Student: How does a small helical binder grip a site where greasy methionine and tryptophan side chains lie among charged lysines and polar backbone groups? The target is a bacterial MmcQ/YjbR family DNA-binding protein.

Its sequence is: MITPDDFRRLALALPQAVEGAHMGTVDFRCGKIFATLGNPDGAWAMVKLTPDQQEMRVAAEPEIFTPVPGGWGRGGATRLRLAACDEATARGALLDAWRNVAPKKLLGANV

The starting minibinder, of 72 residues, is: SAREFAREFRRENREARRTGEWDKDDSKMVLYAAATAAAARMGPEERRELARLYRELMREIRETDRELRAAQ

The predicted pose of the binder on its target:
């Protein structure tokens, strides 16, 4: 299991990631939002994955990853259950999400 | 309340548009996160109204995106 603070630390470790807060919920962005700590009790986070990334992660670890309901979820928006997740899995999912929104030149330097 | 939630979200959305930082996916990320947090503090009737407003707000996000893209 990981805590909301663990998720926050992992998100902010990514290049140029910054934390924001909107309507009492925390988000993480690299220009655009790639993840949120969306919860009343810290049980879930959300990561902006591609449909292919989501499919892989949901299939591999369905106790951790669940699509957001509806069409937006089918587009890749994915819930991450903190209590079922470990640090390595969260780091990988956050990296995927960060790569999906990061500027291309930052991605090119990221070898 | 559900109505107060919707007013606050619309206000946040207007502010983001005014500063030029508005993004469709960002707005959806915020809406989902905030709505699920708000729902946890509501009874069944208020949750039903919030669910209705949530769908309306999602449609508003898509309409805003279309308007902004059409203006470019």
């Amino acid at each position: 299991m990981i805590t909301p603070d663990d998720f926050r630390r992992l998100a902010l470790a990514l290049p140029q990631a910054v934390e924001g807060a909107h309507m009492g919920t925390v988000d993480f962005r690299c220009g655009k939002i790639f993840a949120t700590l969306g919860n009343p009790d810290g049980a879930w986070a959300m990561v902006k994955l591609t449909p292919d990334q989501q499919e892989m992660r949901v299939a591999a670890e369905p106790e951790i990853f669940t699509p957001v309901p509806g069409g937006w979820g089918r587009g890749g928006a994915t819930r991450l259950r903190l209590a079922a997740c470990d640090e390595a899995t969260a780091r990988g999912a956050l990296l995927d999400a960060w790569r999906n929104v990061a500027p291309k030149k930052l991605l090119g330097a990221n070898v | 309340s559900a109505r107060e939630f919707a007013r606050e979200f619309r206000r946040e959305n207007r502010e983001a548009r005014r500063t030029g930082e508005w993004d469709k996916d960002d707005s959806k990320m915020v809406l989902y996160a905030a709505a699920t947090a708000a729902a946890a503090r509501m009874g069944p009737e208020e949750r039903r109204e919030l669910a209705r407003l949530y769908r309306e707000l999602m449609r508003e996000i898509r309409e805003t995106d279309r308007e902004l893209r059409a203006a470019q």

Tutor: It has to cover the nonpolar surfaces while giving polar groups partners. At the start, the binder's first helix gathers around target Met23, and its second crosses the target's strands, reaching Lys48 and Trp72. Every structure and binding effect here comes from computation, not experiment. Each step is made on the current lead, the best design so far.

Student: What is the expected outcome of A37R relative to the starting design?

Tutor: Likely comparable, so it isn't kept. Ala37, on the binder's second helix, only grazes target Thr25 and Asn39. Arginine rests against target Gly24 and Thr25 and hydrogen-bonds to the Gly24 backbone. The cost of ordering a long, flexible side chain may offset that gain.

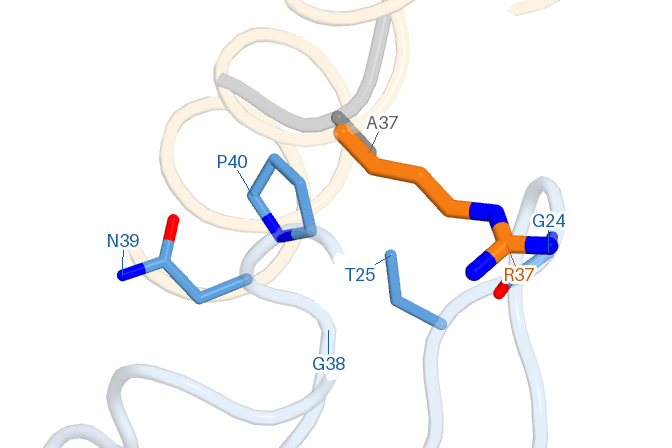
A37R near target Gly24, Thr25 and Asn39, with the old side chain gray, the new one orange and target residues blue. These views use one predicted model apiece and draw its polar contacts as dashes; only those that persist from model to model count as bonds in the text.

Student: Is M29W something I'd regret ordering?

Tutor: Probably; predicted binding gets worse, and methionine stays. Binder Met29 reaches from the second helix to target Ile33, Ala35, Thr36, Met46, Lys48 and Trp72. Tryptophan adds target Val47 and Ala77 but loses Ala35, while binder Tyr32 loses target Arg79. The rigid ring probably fits less well and disturbs its neighbors.

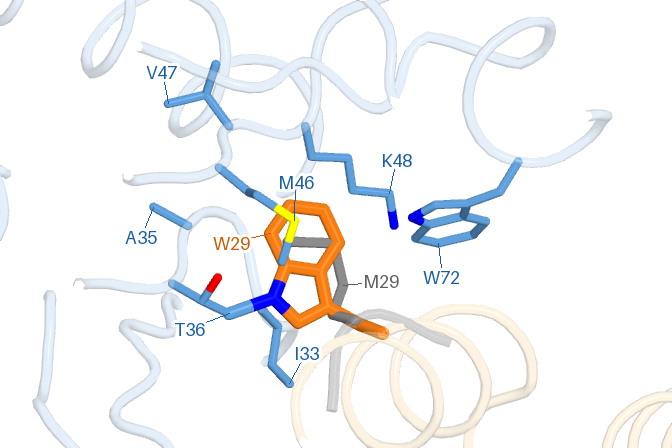
M29W among target Ile33, Ala35, Met46, Lys48 and Trp72.

Student: Verdict on F5I, A34F and M58L together?

Tutor: Strongly detrimental in the prediction, so all are dropped. Binder Phe5 and Ala34 lie against target Met23, and third-helix Met58 brushes target Trp72. The variant has no reliable placement, so its contacts are unknown. Phenylalanine at 34 may crowd Met23, but no substitution is isolated.

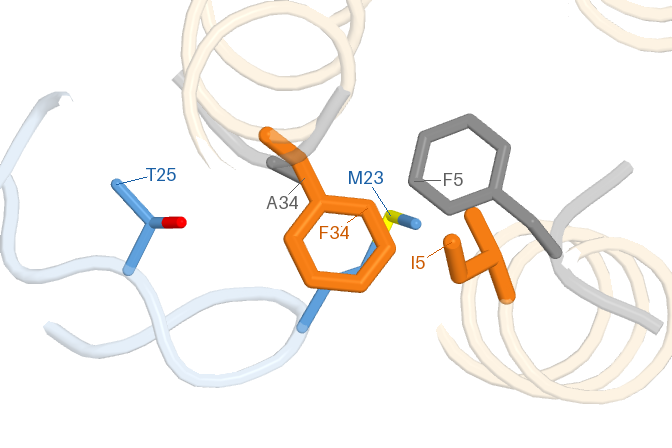
A34F and F5I beside target Met23 and Thr25.

Student: Do E12L, K28F and A37R together push affinity up or down?

Tutor: Up, by prediction, and this becomes the current lead. In the first helix, Leu12 keeps glutamate's contact with target Met23; in the second, Phe28 keeps lysine's with target Trp72. Both replace a charge with a nonpolar group beside a nonpolar partner, which plausibly helps. Binder Arg37 again bonds to the target Gly24 backbone and now also touches Pro40. It made little difference alone, but the credit here can't be divided.

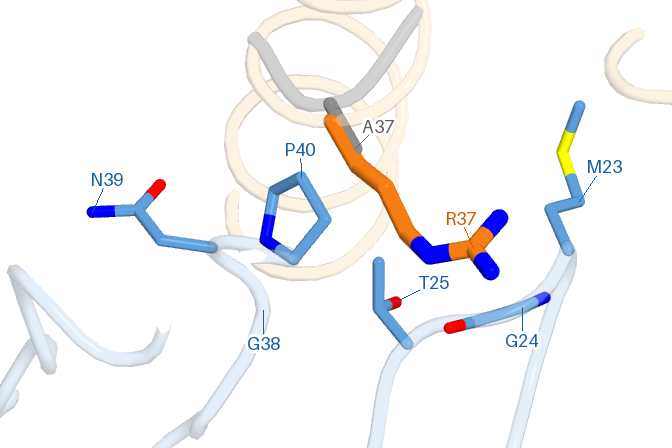
A37R with target Gly24, Thr25 and Pro40.

Student: How should L12I, Y32R and A40L compare with the current lead?

Tutor: Likely much impaired, so they are discarded. Binder Leu12 touches target Met23, binder Ala40 meets target Pro40, and second-helix Tyr32 spreads over target Met46, Val68, Trp72 and Arg79. No dependable complex emerges for the variant. Swapping that ring for a positive charge near Arg79 is a reasonable suspect, though the other substitutions could contribute.

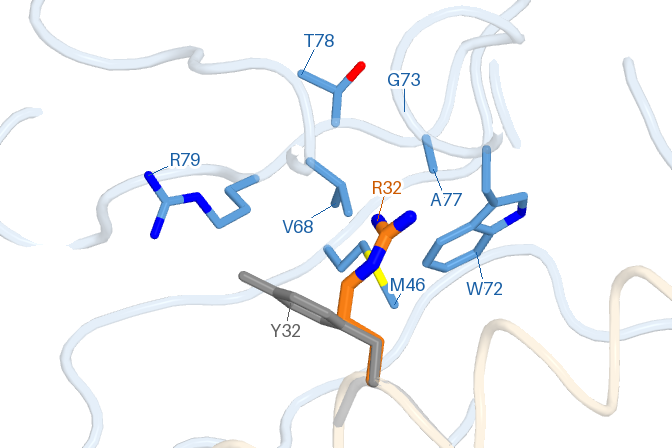
Y32R laid onto the earlier design's pose, near target Met46, Val68, Trp72 and Arg79.

Student: Would I regret ordering E45R?

Tutor: Not really; predicted binding is about unchanged, and the current lead stands. At this third-helix position, neither glutamate nor arginine keeps in contact with the target, which probably explains why reversing the charge matters so little.

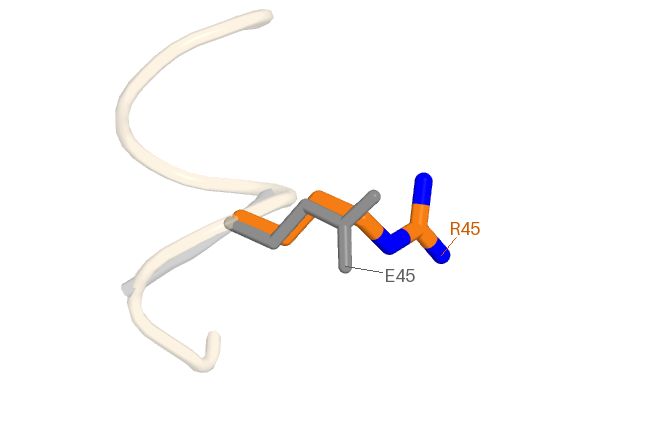
E45R, with no target residue close enough to draw.

Student: And the verdict on T19R?

Tutor: Neutral, as modelled, so it isn't adopted. Neither threonine nor arginine at this first-helix position holds onto the target. Elsewhere, binder Arg37 loses its contact with target Pro40, apparently at little cost.

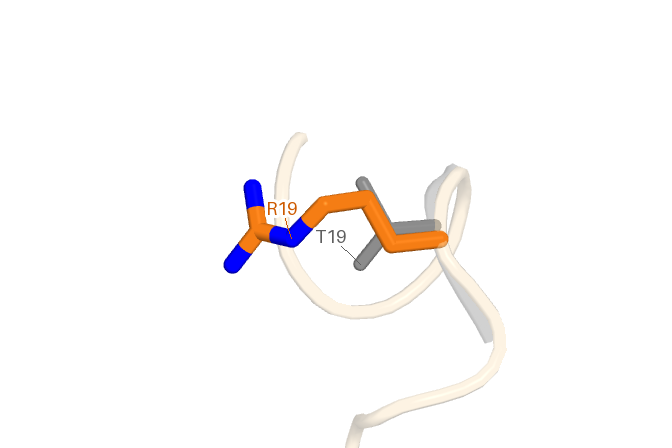
T19R, with no target residue within drawing range.

Student: Which way do D25P, A34L and R41Y move affinity?

Tutor: Far down, in the prediction, and none is kept. On the binder's second helix, Asp25 forms a salt bridge with target Lys48, Ala34 touches target Met23, and Arg41 skims target Pro40. The variant cannot be placed with confidence. Proline removes the charge and may distort the helix, while leucine may crowd Met23; the causes can't be separated.

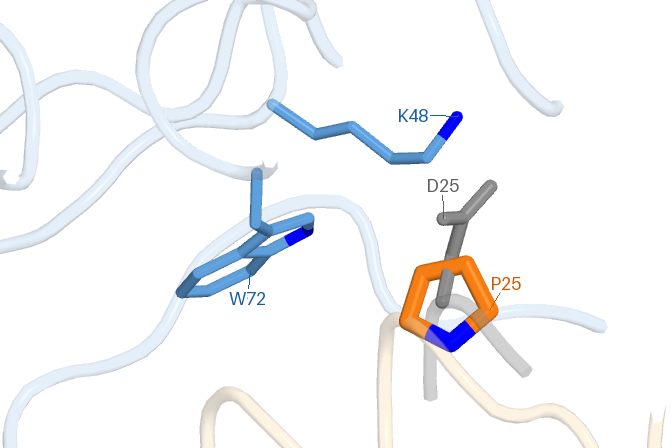
D25P laid onto the earlier design's pose, beside target Lys48 and Trp72.

Student: What is expected of F28K, A33R and A34K?

Tutor: Binding is likely much impaired, so the current lead stays. Binder Phe28 rests on target Trp72, Ala33 on target Thr25 and Thr36, and Ala34 on target Met23. The new contacts can't be modelled reliably. Long cationic side chains would presumably be hard to fit and desolvate where alanines sit so close.

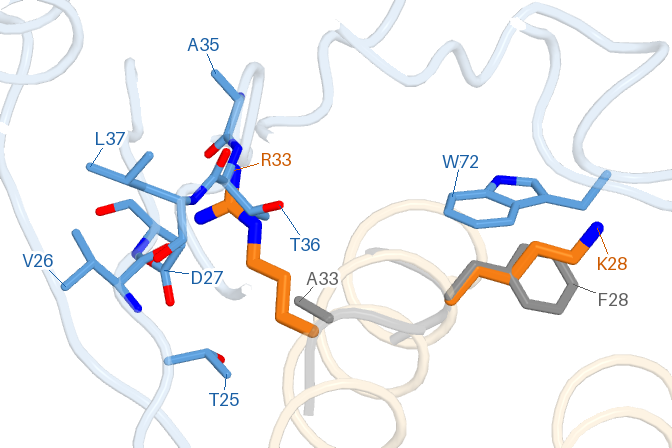
A33R and F28K laid onto the earlier design's pose, near target Thr25, Thr36 and Trp72.

Student: Is D26V an order I'd regret?

Tutor: Probably; predicted binding gets far worse, so aspartate stays. Binder Asp26, early in the second helix, forms a salt bridge with target Arg29, touches Lys32 and Ile33, and hydrogen-bonds to the Ile33 backbone. Valine's side chain can make neither polar interaction, and no convincing bound arrangement remains. As a lone substitution, it suggests that Asp26 is an anchor.

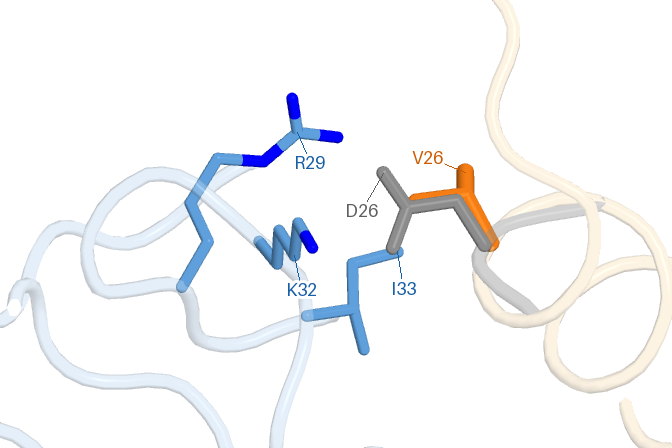
D26V beside target Arg29, Lys32 and Ile33.

Student: Your verdict on F5V, F9I and F28T?

Tutor: Predicted to be severely detrimental, and not carried forward. Binder Phe5 and Phe9 lie against target Met23, and Phe28 against target Trp72. With the rings gone, the binder has no trustworthy position. Smaller, beta-branched residues cover less surface and favor helices less, so both packing and folding may suffer.

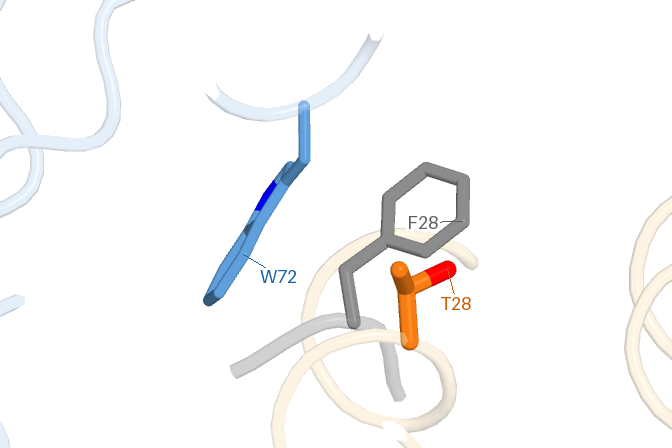
F28T next to target Trp72.

Student: I'd welcome your opinion on F28H: up or down?

Tutor: Down, as computed, so phenylalanine stays. Histidine still lies against target Trp72 and even adds a hydrogen bond to it. I infer that this spot prefers a nonpolar ring, and that the bond doesn't repay the cost of taking water away from histidine.

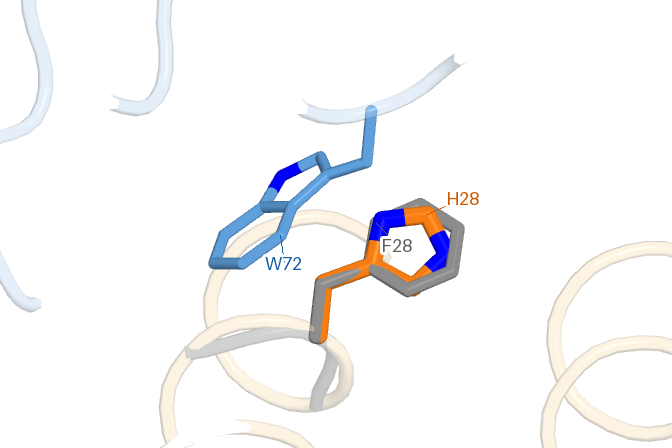
F28H next to target Trp72.

Student: How is K24A expected to compare with the current lead?

Tutor: Likely improved, and it becomes the current lead. Binder Lys24, at the start of the second helix, has no lasting target contact, and alanine only brushes target Trp72. The changes lie mostly elsewhere: binder Asp25 gains a hydrogen bond to Trp72, Phe28 reaches target Val68, and Tyr32 reaches target Pro69. Meanwhile, binder Met29 loses target Lys48 and Trp72, and Tyr32 also leaves Trp72. Alanine may let the helix settle differently, but the contacts give no simple explanation.

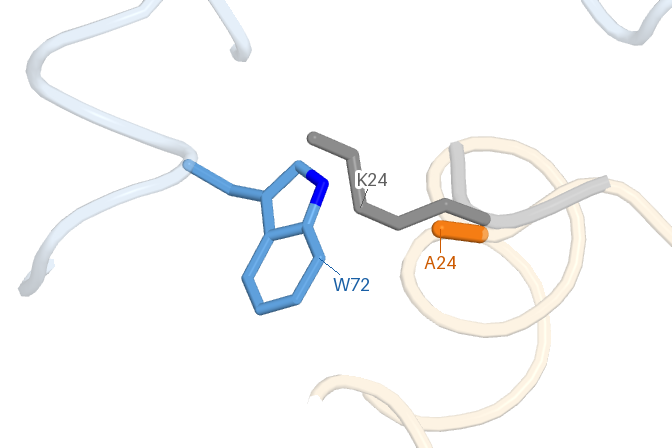
K24A near target Trp72.

Student: Would I be sorry to order M29L?

Tutor: Probably; modelled binding weakens, so Met29 is retained. It now touches target Ile33, Ala35, Thr36 and Met46. Leucine keeps Ile33 and Met46 and adds Lys48, but loses Ala35 and Thr36. Tryptophan also loses Ala35, which suggests that a flexible, unbranched chain follows these strands best.

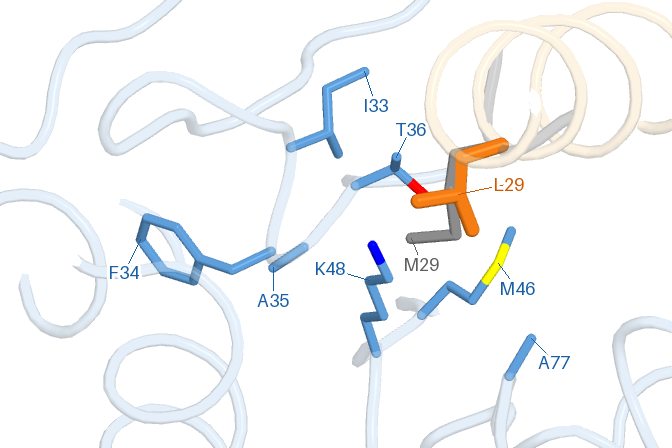
M29L among target Ile33, Ala35, Thr36, Met46 and Lys48.

Student: Verdict on A33Y?

Tutor: Highly detrimental by prediction, so alanine stays. Binder Ala33 faces target Thr25, and the tyrosine variant yields no credible complex. There is probably no room for a large side chain between helix and strand, which also fits the step containing A33R.

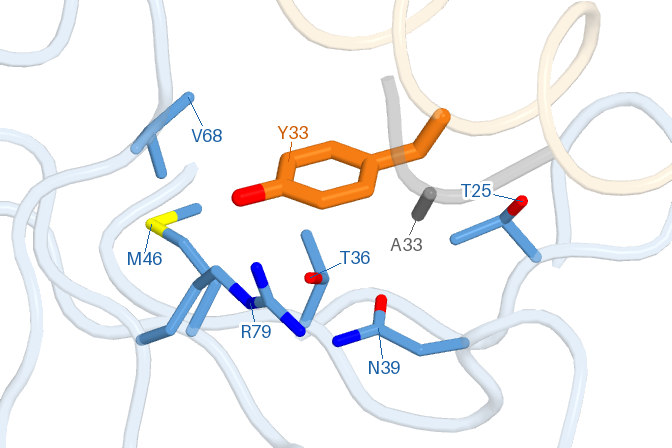
A33Y near target Thr25, Thr36, Asn39 and Met46.

Student: Does E8R raise or lower affinity?

Tutor: It is predicted to lower it, so Glu8 stays. Both side chains reach from the first helix to target Met23, so the contacts don't explain the loss. Charge repulsion within that arginine-rich helix is one possibility.

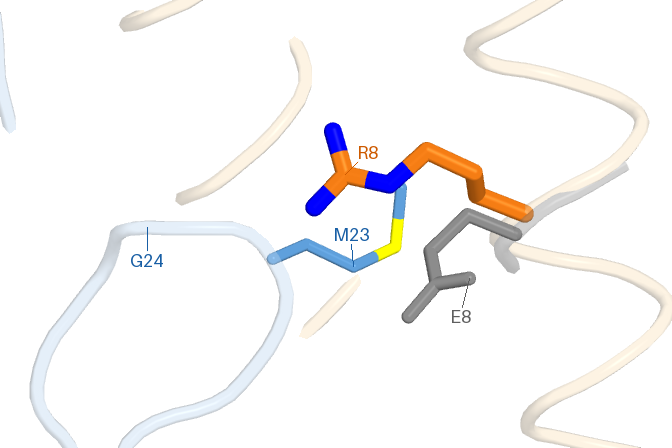
E8R beside target Met23 and Gly24.

Student: What outcome should I expect from R37Q?

Tutor: Likely comparable, so Arg37 remains. Glutamine gives up target Gly24 and Asn39, keeps Thr25, touches Pro40, and hydrogen-bonds to both the backbone and side chain of Asp41. Binder Tyr32 also gains a hydrogen bond to target Arg79, and binder Ala40 meets Pro40. One polar arrangement seems to replace another of similar worth.

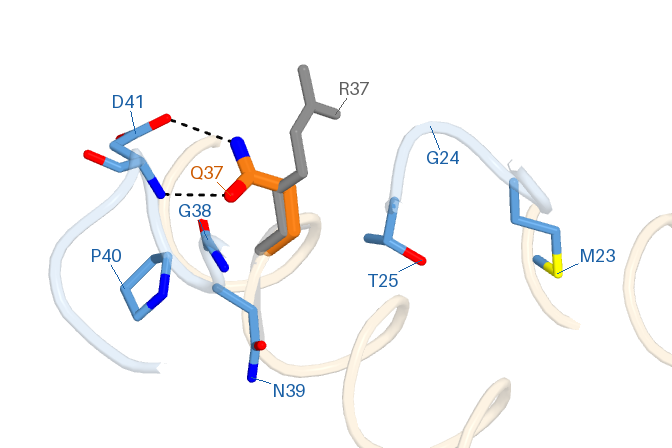
R37Q with target Gly24, Thr25, Pro40 and Asp41.

Student: Which design comes out best overall?

Tutor: The one carrying E12L, K24A, K28F and A37R, which is predicted to bind far better than the start, with a confidently modelled interface.

Its sequence is: SAREFAREFRRLNREARRTGEWDADDSFMVLYAAATRAAARMGPEERRELARLYRELMREIRETDRELRAAQ

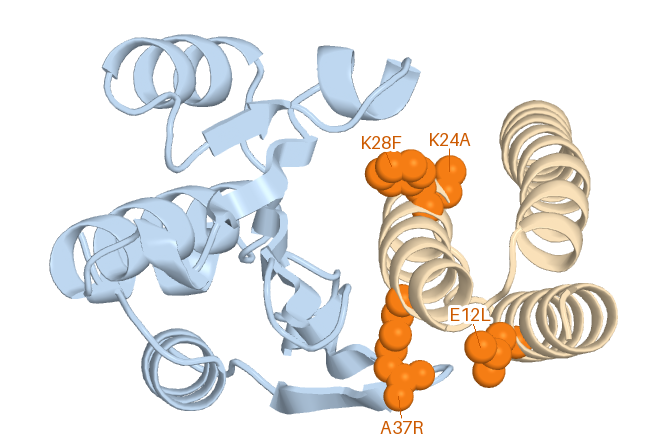
The whole final complex, with the target pale blue, the binder pale orange and side chains that differ from the start as orange spheres.

Student: So what does this target want from a binder?

Tutor: The predictions favor nonpolar cover for target Met23 and Trp72. Binder Phe5, Phe9, Leu12 and Ala34 surround Met23, alongside Glu8, which is preferred over arginine. Binder Phe28 meets Trp72, joined by Met58, Ile61 and Arg62 from the third helix. Between these patches, the models favor flexible Met29 and small Ala33 on the binder, with its Tyr32 ring over target Met46 and Val68.

They also favor acidic side chains facing the target's basic ones: binder Asp23, Asp25 and Asp26 pair with target Lys32, Lys48 and Arg29, respectively, with the clearest evidence for Asp26. On the binder, alanine is preferred to lysine at 24, while 19, 37 and 45 tolerate the substitutions tried.

The predictions argue against bulk at binder position 33, leucine or tryptophan at 29, histidine at 28, and losing the carboxylate at 26. Enlarging Ala34 or removing the rings at 5, 9 and 32 also looks risky, though that evidence comes only from combined substitutions.